# Mutating a nanobody against an HTH LytTR-type domain-containing protein

The target is an HTH LytTR-type domain-containing protein from Bacteroidota, possibly a single domain of it.

Target sequence: MQKEKIYIQSQTGISFLDIKDILYCVAEGNYTKIMMTDNSSYIVSKHLKKIEEQLPAPIFFRCHRSWIINLNHVKEMCRNQKHTLIMNNHEAIKLSVRNIAKFRKTIDLCFNSFKN

Starting nanobody, numbered sequentially along the chain: QVQLQESGGGLEQAGDSLRLSCAASGLFSILDTMGWFRQAPGKEREFVAYIRRLGGSTYYTNSVKGRFTISRDNAKNTVYLQMNSLKPEDTAVYYCARRSPVVSGRGIRFEIYWGQGTQVTVSS

In silico complex, binder last:
């Protein structure tokens, strides 16, 4: 069991979230919604940028101004739908054309780090 | 709960072909890599081939390049190793492997999951 957690304070109190179970984070006004793999969610009174600083790169990828996704929960990439990312919970998240090169570079760095 | 099941091993003559399969259970991500390693008696386990889940890029050790082809069926979570022009030196136990990045502190580390292995024997 990975012991990596993020400590958050939400409107319902303090929670310790397993980073491996975070599906994505999305900006909603002055708040950030953190979606979990079990379909639970948390609303945090912090900007998305502050949450991003606590999450491990390169696995957590800022694919949009308002979205950070966990690449470990991206099932596939559909090219015929303008580079749509399909999450393991079947949600579709669009990767803008501008971010395609950054996304591919990020993926390549992950694979290069596999080389022993 | 990741489990890997190899199949397709056997006894072949030099010059023959053989196809190995590896069916994987559990969830995959675009960051996963699957591949094959082999271990001949008295030798260390060595890399044979990898295929990336995203994009399908393949990598081969030099001794099998041009003879072996790795492929995948992502819908079945299965990878294949097509082994053509077999040589006696290809004799080994072939292991399917899945390598996944996991969070470690503020960075990543890699976990590797192994199958039970399937014997390939090539006689001259």
């Amino acid at each position: 069991m990975q012991k990596e957690k993020i400590y958050i304070q939400s409107q319902t109190g303090i929670s310790f979230l397993d980073i491996k179970d975070i599906l994505y984070c999305v900006a909603e006004g002055n708040y950030t919604k953190i979606m979990m793999t079990d379909n639970s969610s948390y609303i945090v009174s912090k900007h998305l940028k502050k949450i991003e600083e606590q999450l491990p790169a390169p696995i957590f990828f800022r694919c949009h101004r308002s979205w950070i996704i966990n690449l470990n929960h991206v099932k596939e990439m559909c090219r015929n739908q303008k580079h749509t990312l399909i999450m393991n919970n079947h949600e579709a998240i669009k990767l803008s054309v501008r971010n395609i090169a950054k996304f591919r570079k990020t993926i390549d760095l992950c694979f290069n780090s596999f080389k022993n | 709960q990741v489990q890997l099941q190899e199949s397709g091993g056997g006894l072949e003559q030099a010059g023959d072909s053989l196809r190995l399969s590896c069916a994987a259970s559990g969830l995959f991500s675009i960051l996963d890599t699957m591949g094959w390693f082999r271990q001949a008696p008295g030798k260390e386990r060595e890399f044979v081939a990898y295929i990336r889940r995203l994009g399908g890029s393949t990598y081969y050790t030099n001794s099998v390049k041009g003879r072996f082809t790795i492929s995948r069926d992502n819908a079945k979570n299965t990878v294949y190793l097509q082994m053509n022009s077999l040589k006696p030196e290809d004799t080994a136990v072939y292991y399917c492997a899945r390598r996944s990045p996991v969070v470690s502190g503020r960075g990543i580390r890699f976990e590797i999951y192994w199958g039970q292995g399937t014997q390939v024997t090539v006689s001259s």

All structures and binding outcomes here are computational estimates, and none has been measured.

## Trial 1: V103I+F110P

In comparison to the starting design, the binder carrying V103I+F110P shows a predicted gain in affinity. In CDR3, Val103 lies against the target's Glu4, Ile19 and Pro56 and makes a backbone hydrogen bond to Gln2. Ile103 gives up the two polar partners and adds the target's Ile59, leaving it in a nonpolar patch that plausibly suits it.

Phe110, in the same loop, only grazes the target's Cys110, and Pro110 has no steady contact, although the binder's Ile112 now meets the target's Phe114. Either mutation could be responsible, and both enter the current lead.

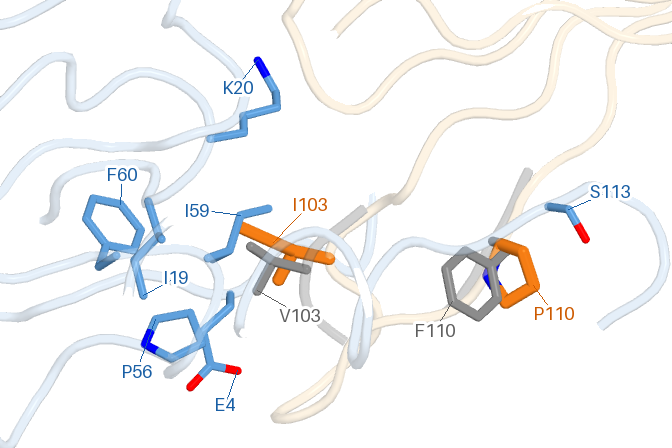
V103I+F110P near target Ile19, Pro56, Ile59 and Ser113, with old side chains gray, new ones orange and target residues blue. Throughout, dashed lines are the polar contacts of just the one model drawn; only those that persist from model to model count as bonds in the text.

## Trial 2: Y50W+R98S

Following Y50W+R98S, predicted binding is reduced. Tyr50 in CDR2 rests on the target's Ser113 and Phe114, whereas Trp50 only brushes Asn116. In CDR3, Ser98 loses the faint contact Arg98 has with the target's Phe114.

The binder's Ser29 gains a hydrogen bond, but its Leu31, Ile103 and Ile112 lose the target's Asn72, Ile19 and Phe114, respectively. Poorer cover of that last aromatic ring may contribute, and the current lead stays.

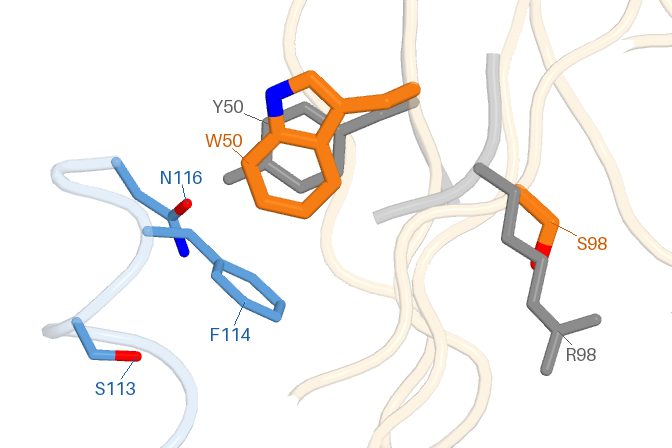
Y50W+R98S beside target Ser113, Phe114 and Asn116.

## Trial 3: I103R+G105N

With I103R+G105N, predicted binding goes down sharply. In the current lead, Ile103 sits among the target's Ile19, Pro56 and Ile59, while Gly105, also in CDR3, hardly reaches Glu4. The variant cannot be placed reliably on the target, so its contacts are unknown. A charge in a nonpolar patch is a likely cost, though Asn105 may share the blame. Neither is kept.

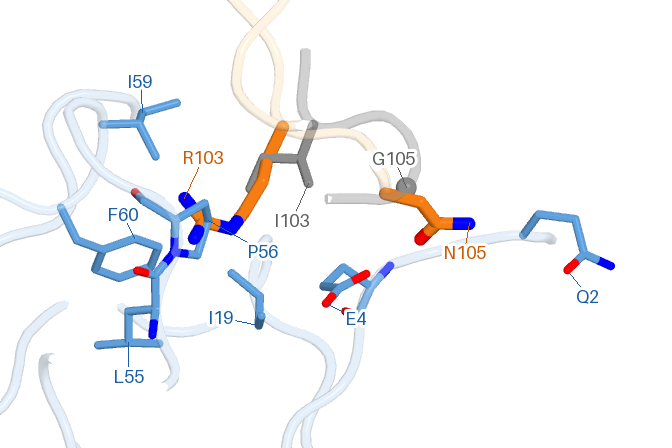
I103R+G105N laid onto the current lead's pose, near target Glu4, Ile19, Pro56 and Ile59.

## Trial 4: S29M+R52N

For S29M+R52N, modelled binding deteriorates greatly relative to the current lead. Ser29 in CDR1 lies against the target's Asn72, and Arg52 in CDR2 forms a salt bridge with the target's Asp108. A short, neutral asparagine cannot replace that charge pair, and methionine needs more room than serine. No dependable bound structure emerges, and the pair is dropped.

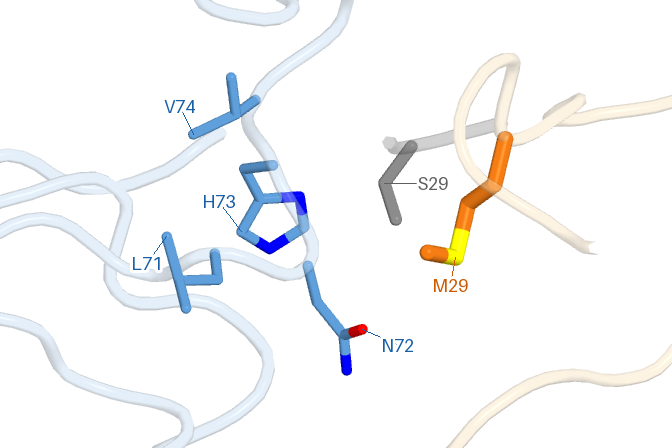
S29M overlaid on the current lead's pose, beside target Leu71, Asn72 and Val74.

## Trial 5: L54V+I103R

In the L54V+I103R variant, predicted recognition of the target is far poorer. Leu54 in CDR2 touches the target's Ile107, which a shorter valine might not reach, and Arg103 again brings a charge to a nonpolar site. The binding mode is uncertain and the variant is discarded. A second large loss with I103R raises suspicion of arginine without isolating it.

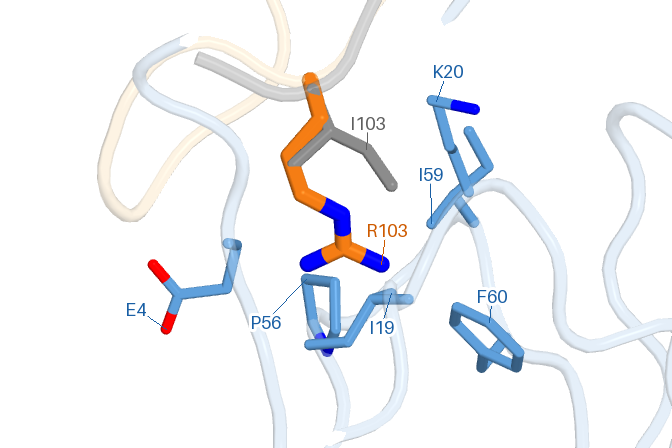
I103R laid onto the current lead's pose, among target Ile19, Pro56, Ile59 and Phe60.

## Trial 6: L31I+I103K

Compared with the current lead, the binder carrying L31I+I103K shows a large loss of predicted affinity. Leu31 in CDR1 nestles against the target's Ile59, Leu71, Asn72 and Phe111. Isoleucine keeps its hydrophobic character with different branching, whereas Lys103, like arginine, is long and positively charged. Chemistry points toward the lysine, but there is no trustworthy complex to inspect. The current lead stands.

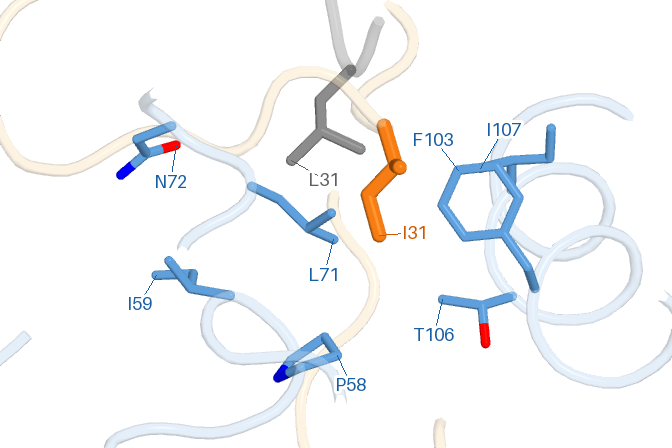
L31I with target Ile59, Leu71, Asn72 and Ile107.

## Trial 7: S29Y+A97M

Following S29Y+A97M, computed binding is greatly reduced. Two small side chains become large ones: Ser29, next to the target's Asn72, and Ala97, which meets the target's Phe114 from the base of CDR3. Crowding at either site could explain why the variant finds no convincing placement. Neither mutation is retained.

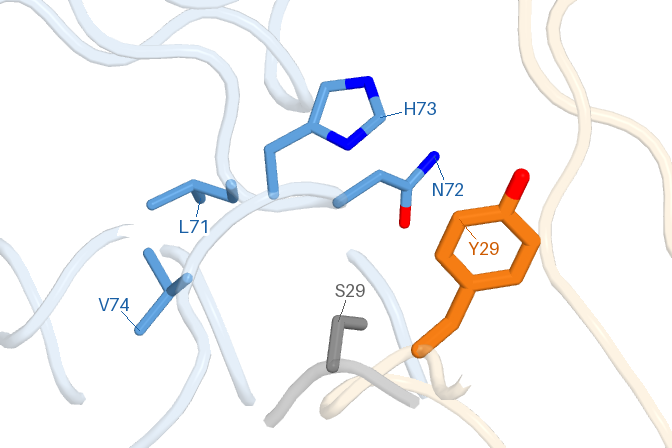
S29Y beside target Leu71, Asn72, His73 and Val74.

## Trial 8: L31I+G105F

With L31I+G105F, predicted binding goes up. Where Gly105 only skims the target's Glu4, Phe105 makes a backbone hydrogen bond to it and lies across Glu4, Ile19 and Pro56. The ring appears to cover nonpolar surface that glycine cannot. Ile31 keeps the target's Leu71 and Asn72 and trades Ile59 and Phe111 for Cys110.

Elsewhere in the binder, Leu27 reaches the target's Asn88, Ser29 hydrogen-bonds to the target's Leu71 backbone, and Ile103 adds the target's Phe60, while Ile112 leaves the target's Phe114. Both mutations join the current lead. Since L31I is tolerated here, I103K is the likelier cause of the loss in trial 6.

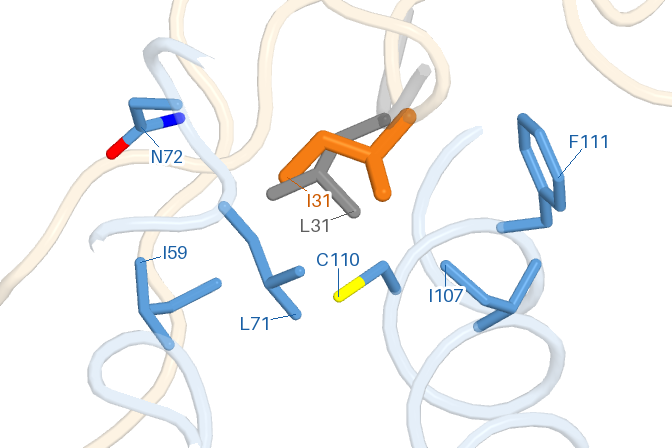
L31I among target Leu71, Asn72, Cys110 and Phe111.

## Trial 9: I30P+R106M

For I30P+R106M, expected binding deteriorates severely. Ile30 in CDR1 shares a backbone-to-backbone hydrogen bond with the target's Val74 and leans on Val74, Glu76 and Phe103. Proline lacks an amide hydrogen and restricts the backbone, so it could disrupt this pairing. Arg106 in CDR3 has no steady target contact, making it the weaker suspect. The variant has no reliable pose and is set aside.

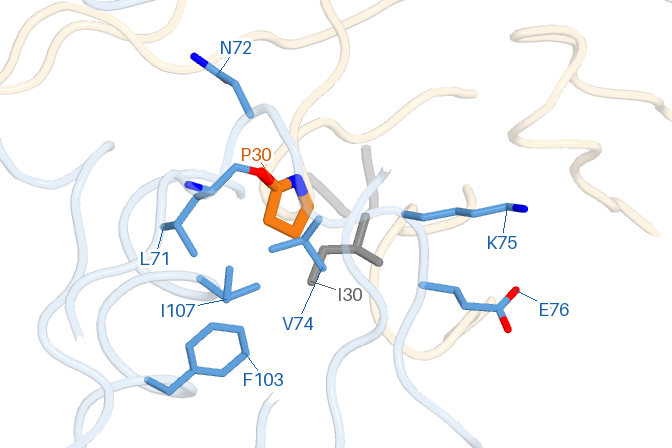
I30P near target Val74, Glu76 and Phe103.

## Trial 10: I30M+M34K

In the I30M+M34K variant, modelled recognition is much poorer, with no clear bound arrangement. Flexible methionine may fit the target's Val74 and Phe103 less well than branched Ile30 does. Met34, also in CDR1, makes no lasting target contact, but this position usually points into a nanobody's core, where lysine could disturb the fold. The current lead is unchanged.

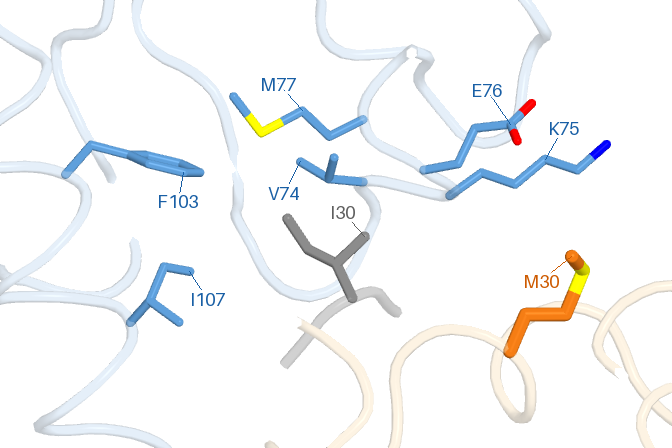
I30M overlaid on the current lead's pose, near target Val74, Glu76 and Phe103.

## Trial 11: F105V+I108T

Against the current lead, the binder carrying F105V+I108T shows a large predicted loss of affinity. Val105 gives up the target's Glu4, Ile19 and Pro56, instead touching Lys3 and pairing with its backbone. Further along CDR3, Ile108 spans the target's Pro58, Ile59, Leu109 and Cys110, whereas the smaller, polar Thr108 just grazes Ile59. Both sites shed hydrophobic packing, which probably explains the result, and neither mutation is kept.

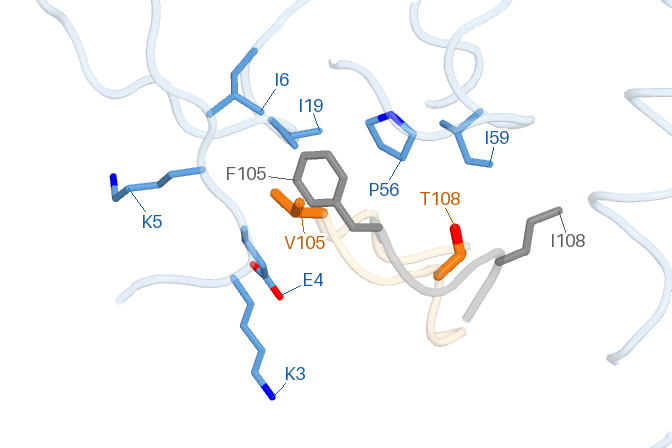
F105V+I108T with target Lys3, Glu4, Ile19, Pro56 and Ile59.

## Trial 12: F28R+Y50D

Following F28R+Y50D, predicted binding is strongly reduced. Phe28 in CDR1 only brushes the target's Val74, Lys75 and Asn88, while Tyr50 rests on the target's Phe114. Aspartate would be a poor partner for that ring, although Arg28 may also matter, and the complex is too uncertain to tell. The pair is rejected.

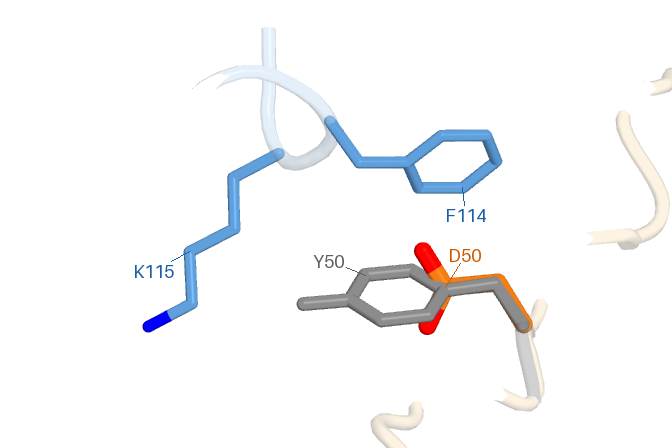
Y50D laid onto the current lead's pose, beside target Phe114 and Lys115.

## Trial 13: R53Q+I103L

With R53Q+I103L, computed binding goes down. In CDR2, Gln53 loses the light contacts Arg53 makes with the target's Lys75 and Phe111. Leu103 keeps the target's Pro56 and Ile59 and adds Ala57, but loses Ile19, Phe60 and the backbone hydrogen bond to Asn72. This suggests that the seating of the loop matters as well as hydrophobicity. The current lead stays.

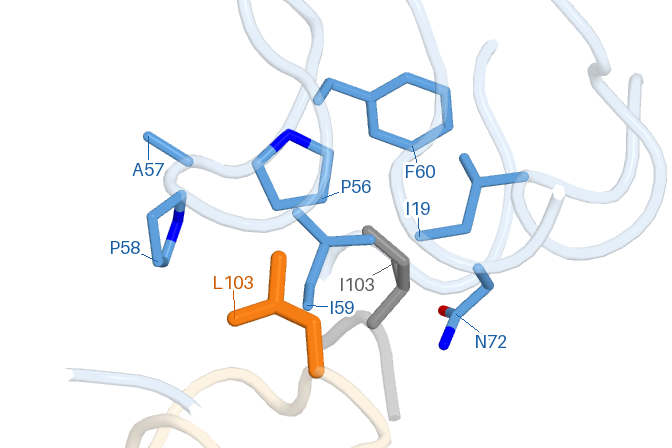
I103L among target Pro56, Ala57, Ile59, Phe60 and Asn72.

## Trial 14: S29I+L54I

For S29I+L54I, predicted binding deteriorates steeply. The current lead's Ser29 hydrogen-bonds to the backbone of the target's Leu71, which an isoleucine side chain cannot do. Leu54 lies on the target's Ile107 and Phe111, where altered branching could also spoil the fit. The variant yields no credible pose and is dropped.

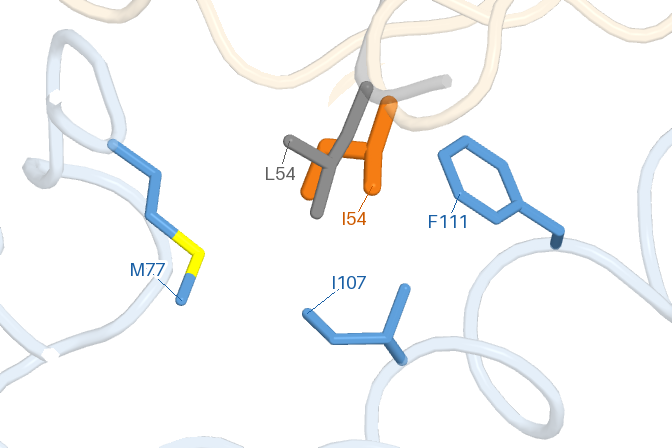
L54I overlaid on the current lead's pose, near target Met77, Ile107 and Phe111.

## Trial 15: S29W+F105W

In the S29W+F105W variant, expected recognition is far poorer. Trp29 puts a bulky ring where a small hydroxyl meets the target's Leu71 backbone. Trp105 remains aromatic but may be too large for the site formed by the target's Glu4, Ile19 and Pro56. Without a settled structure both explanations are tentative, and neither mutation advances.

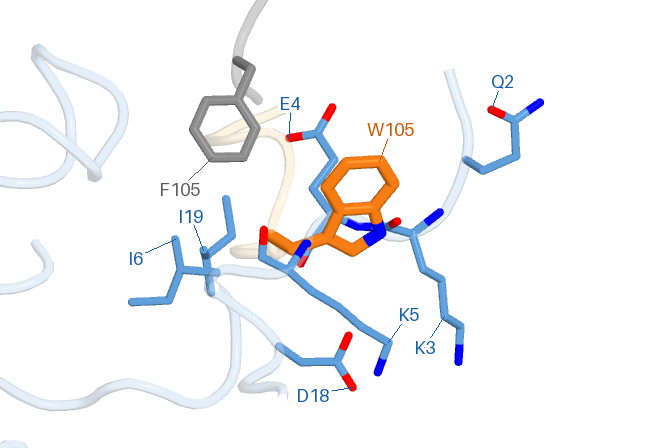
F105W laid onto the current lead's pose, near target Glu4, Lys5, Ile6 and Ile19.

## Trial 16: Y50F+V102D

In comparison to the current lead, the binder carrying Y50F+V102D shows a large loss of computed affinity. Y50F removes only a hydroxyl from the ring touching the target's Phe114. Val102 in CDR3 scarcely meets the target's Asn72, and these contacts do not explain so large a drop. A new charge might unsettle the loop, but the variant cannot be positioned with confidence. It is discarded.

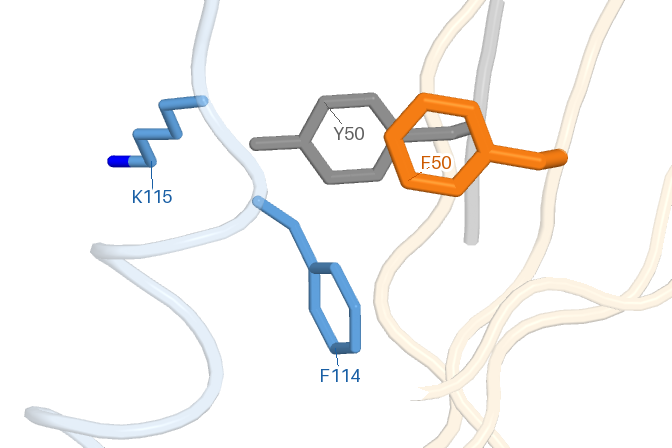
Y50F beside target Phe114 and Lys115.

## Trial 17: S29L+F105M

Following S29L+F105M, modelled binding is greatly reduced, and no dependable complex results. The side chain of Leu29 cannot hydrogen-bond to the target's Leu71, and Met105 offers the target's Ile19 and Pro56 a flexible chain in place of a flat ring. Every larger replacement for Ser29 accompanies a large loss, though always alongside another mutation. The current lead is retained.

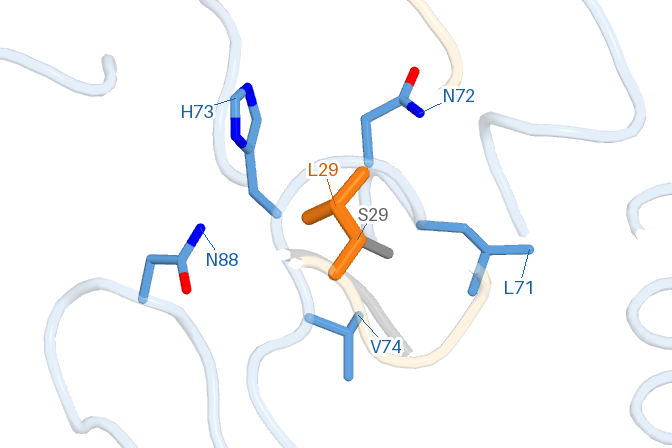
S29L overlaid on the current lead's pose, near target Leu71, Asn72 and Asn88.

## Trial 18: F28L+I103A

With F28L+I103A, predicted binding goes up by a wide margin. Leu28 brushes the target's Val74, Lys75 and Asn88 just as Phe28 does. Ala103 releases the target's Ile19 and Pro56 but keeps Ile59, Phe60 and the backbone hydrogen bond to Asn72.

The binder's Pro101, Phe105 and Ile108 gain the target's Phe114, Lys5 and Ser113, respectively, while its Ile31 loses the target's Asn72. With Phe105 already covering the released surface, a smaller residue at 103 may let CDR3 settle more closely. A contribution from Leu28 cannot be excluded, and both mutations are carried forward.

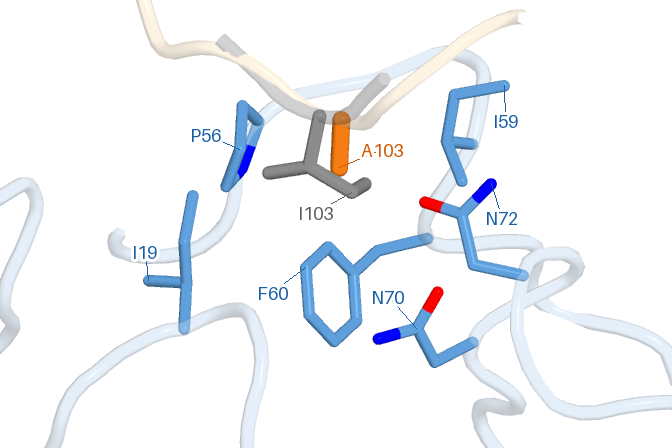
I103A among target Ile19, Pro56, Ile59, Phe60 and Asn72.

## Trial 19: D32S+P101R

For D32S+P101R, predicted binding deteriorates sharply relative to the current lead. Asp32 in CDR1 has only a glancing contact with the target's Phe111. Pro101 in CDR3 makes a backbone hydrogen bond to the target's Asn72 and sits against Cys110 and Phe114. Arginine would add bulk and charge there while removing proline's rigidity, a plausible reason that no reliable pose is found. Neither mutation is kept.

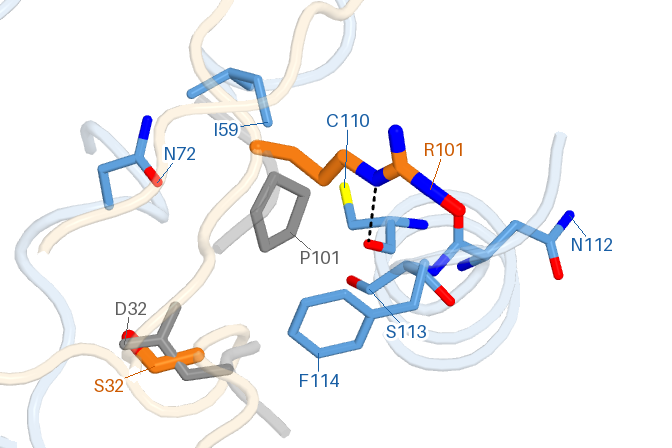
D32S+P101R with target Asn72, Cys110 and Phe114.

## The resulting design

The best design overall comes from trial 18 and differs from the start by F28L+L31I+V103A+G105F+F110P. It is predicted to bind far better than the starting nanobody, with a confidently modelled interface.

Final sequence: QVQLQESGGGLEQAGDSLRLSCAASGLLSIIDTMGWFRQAPGKEREFVAYIRRLGGSTYYTNSVKGRFTISRDNAKNTVYLQMNSLKPEDTAVYYCARRSPVASFRGIRPEIYWGQGTQVTVSS

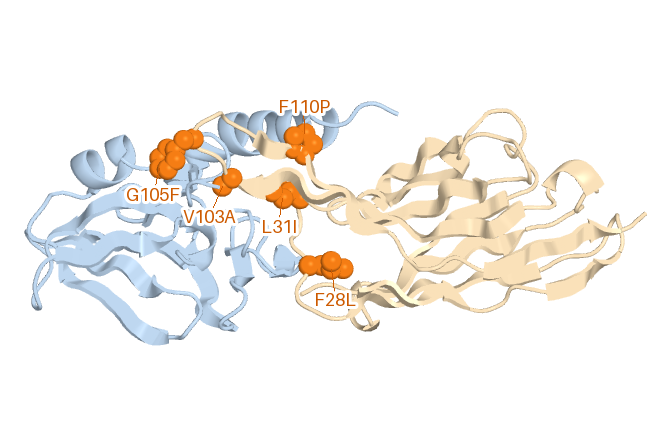
The whole final complex, with the target pale blue, the binder pale orange and side chains that differ from the start as orange spheres.

## What this target wants from a binder

The predictions favor a largely nonpolar CDR3 anchored by backbone hydrogen bonds. The binder's Pro101 and Ala103 both bond to the target's Asn72. Phe105 bonds to the target's Glu4 and covers Lys5, Ile6, Ile19 and Pro56, while Ile108 bridges the target's Pro58 and Ile59 and its helix around Cys110. Alongside Phe105, a small nonpolar residue at 103 fares best. The binder's Arg99, Pro101, Pro110 and Ile112 gather around the target's Phe114.

In CDR1, they favor a small hydrogen-bonding serine at 29, facing the target's Leu71 backbone, and branched hydrophobic residues at 30 and 31, against the target's Val74, Leu71 and Cys110. In CDR2, they favor keeping Tyr50, Arg52 for its salt bridge with the target's Asp108, and Leu54 against the target's Ile107.

The predictions argue against bulk at binder position 29, proline at 30, charges at 101 to 103, and smaller replacements for Phe105 and Ile108. Because every trial changes two residues, these single-position preferences remain inferences.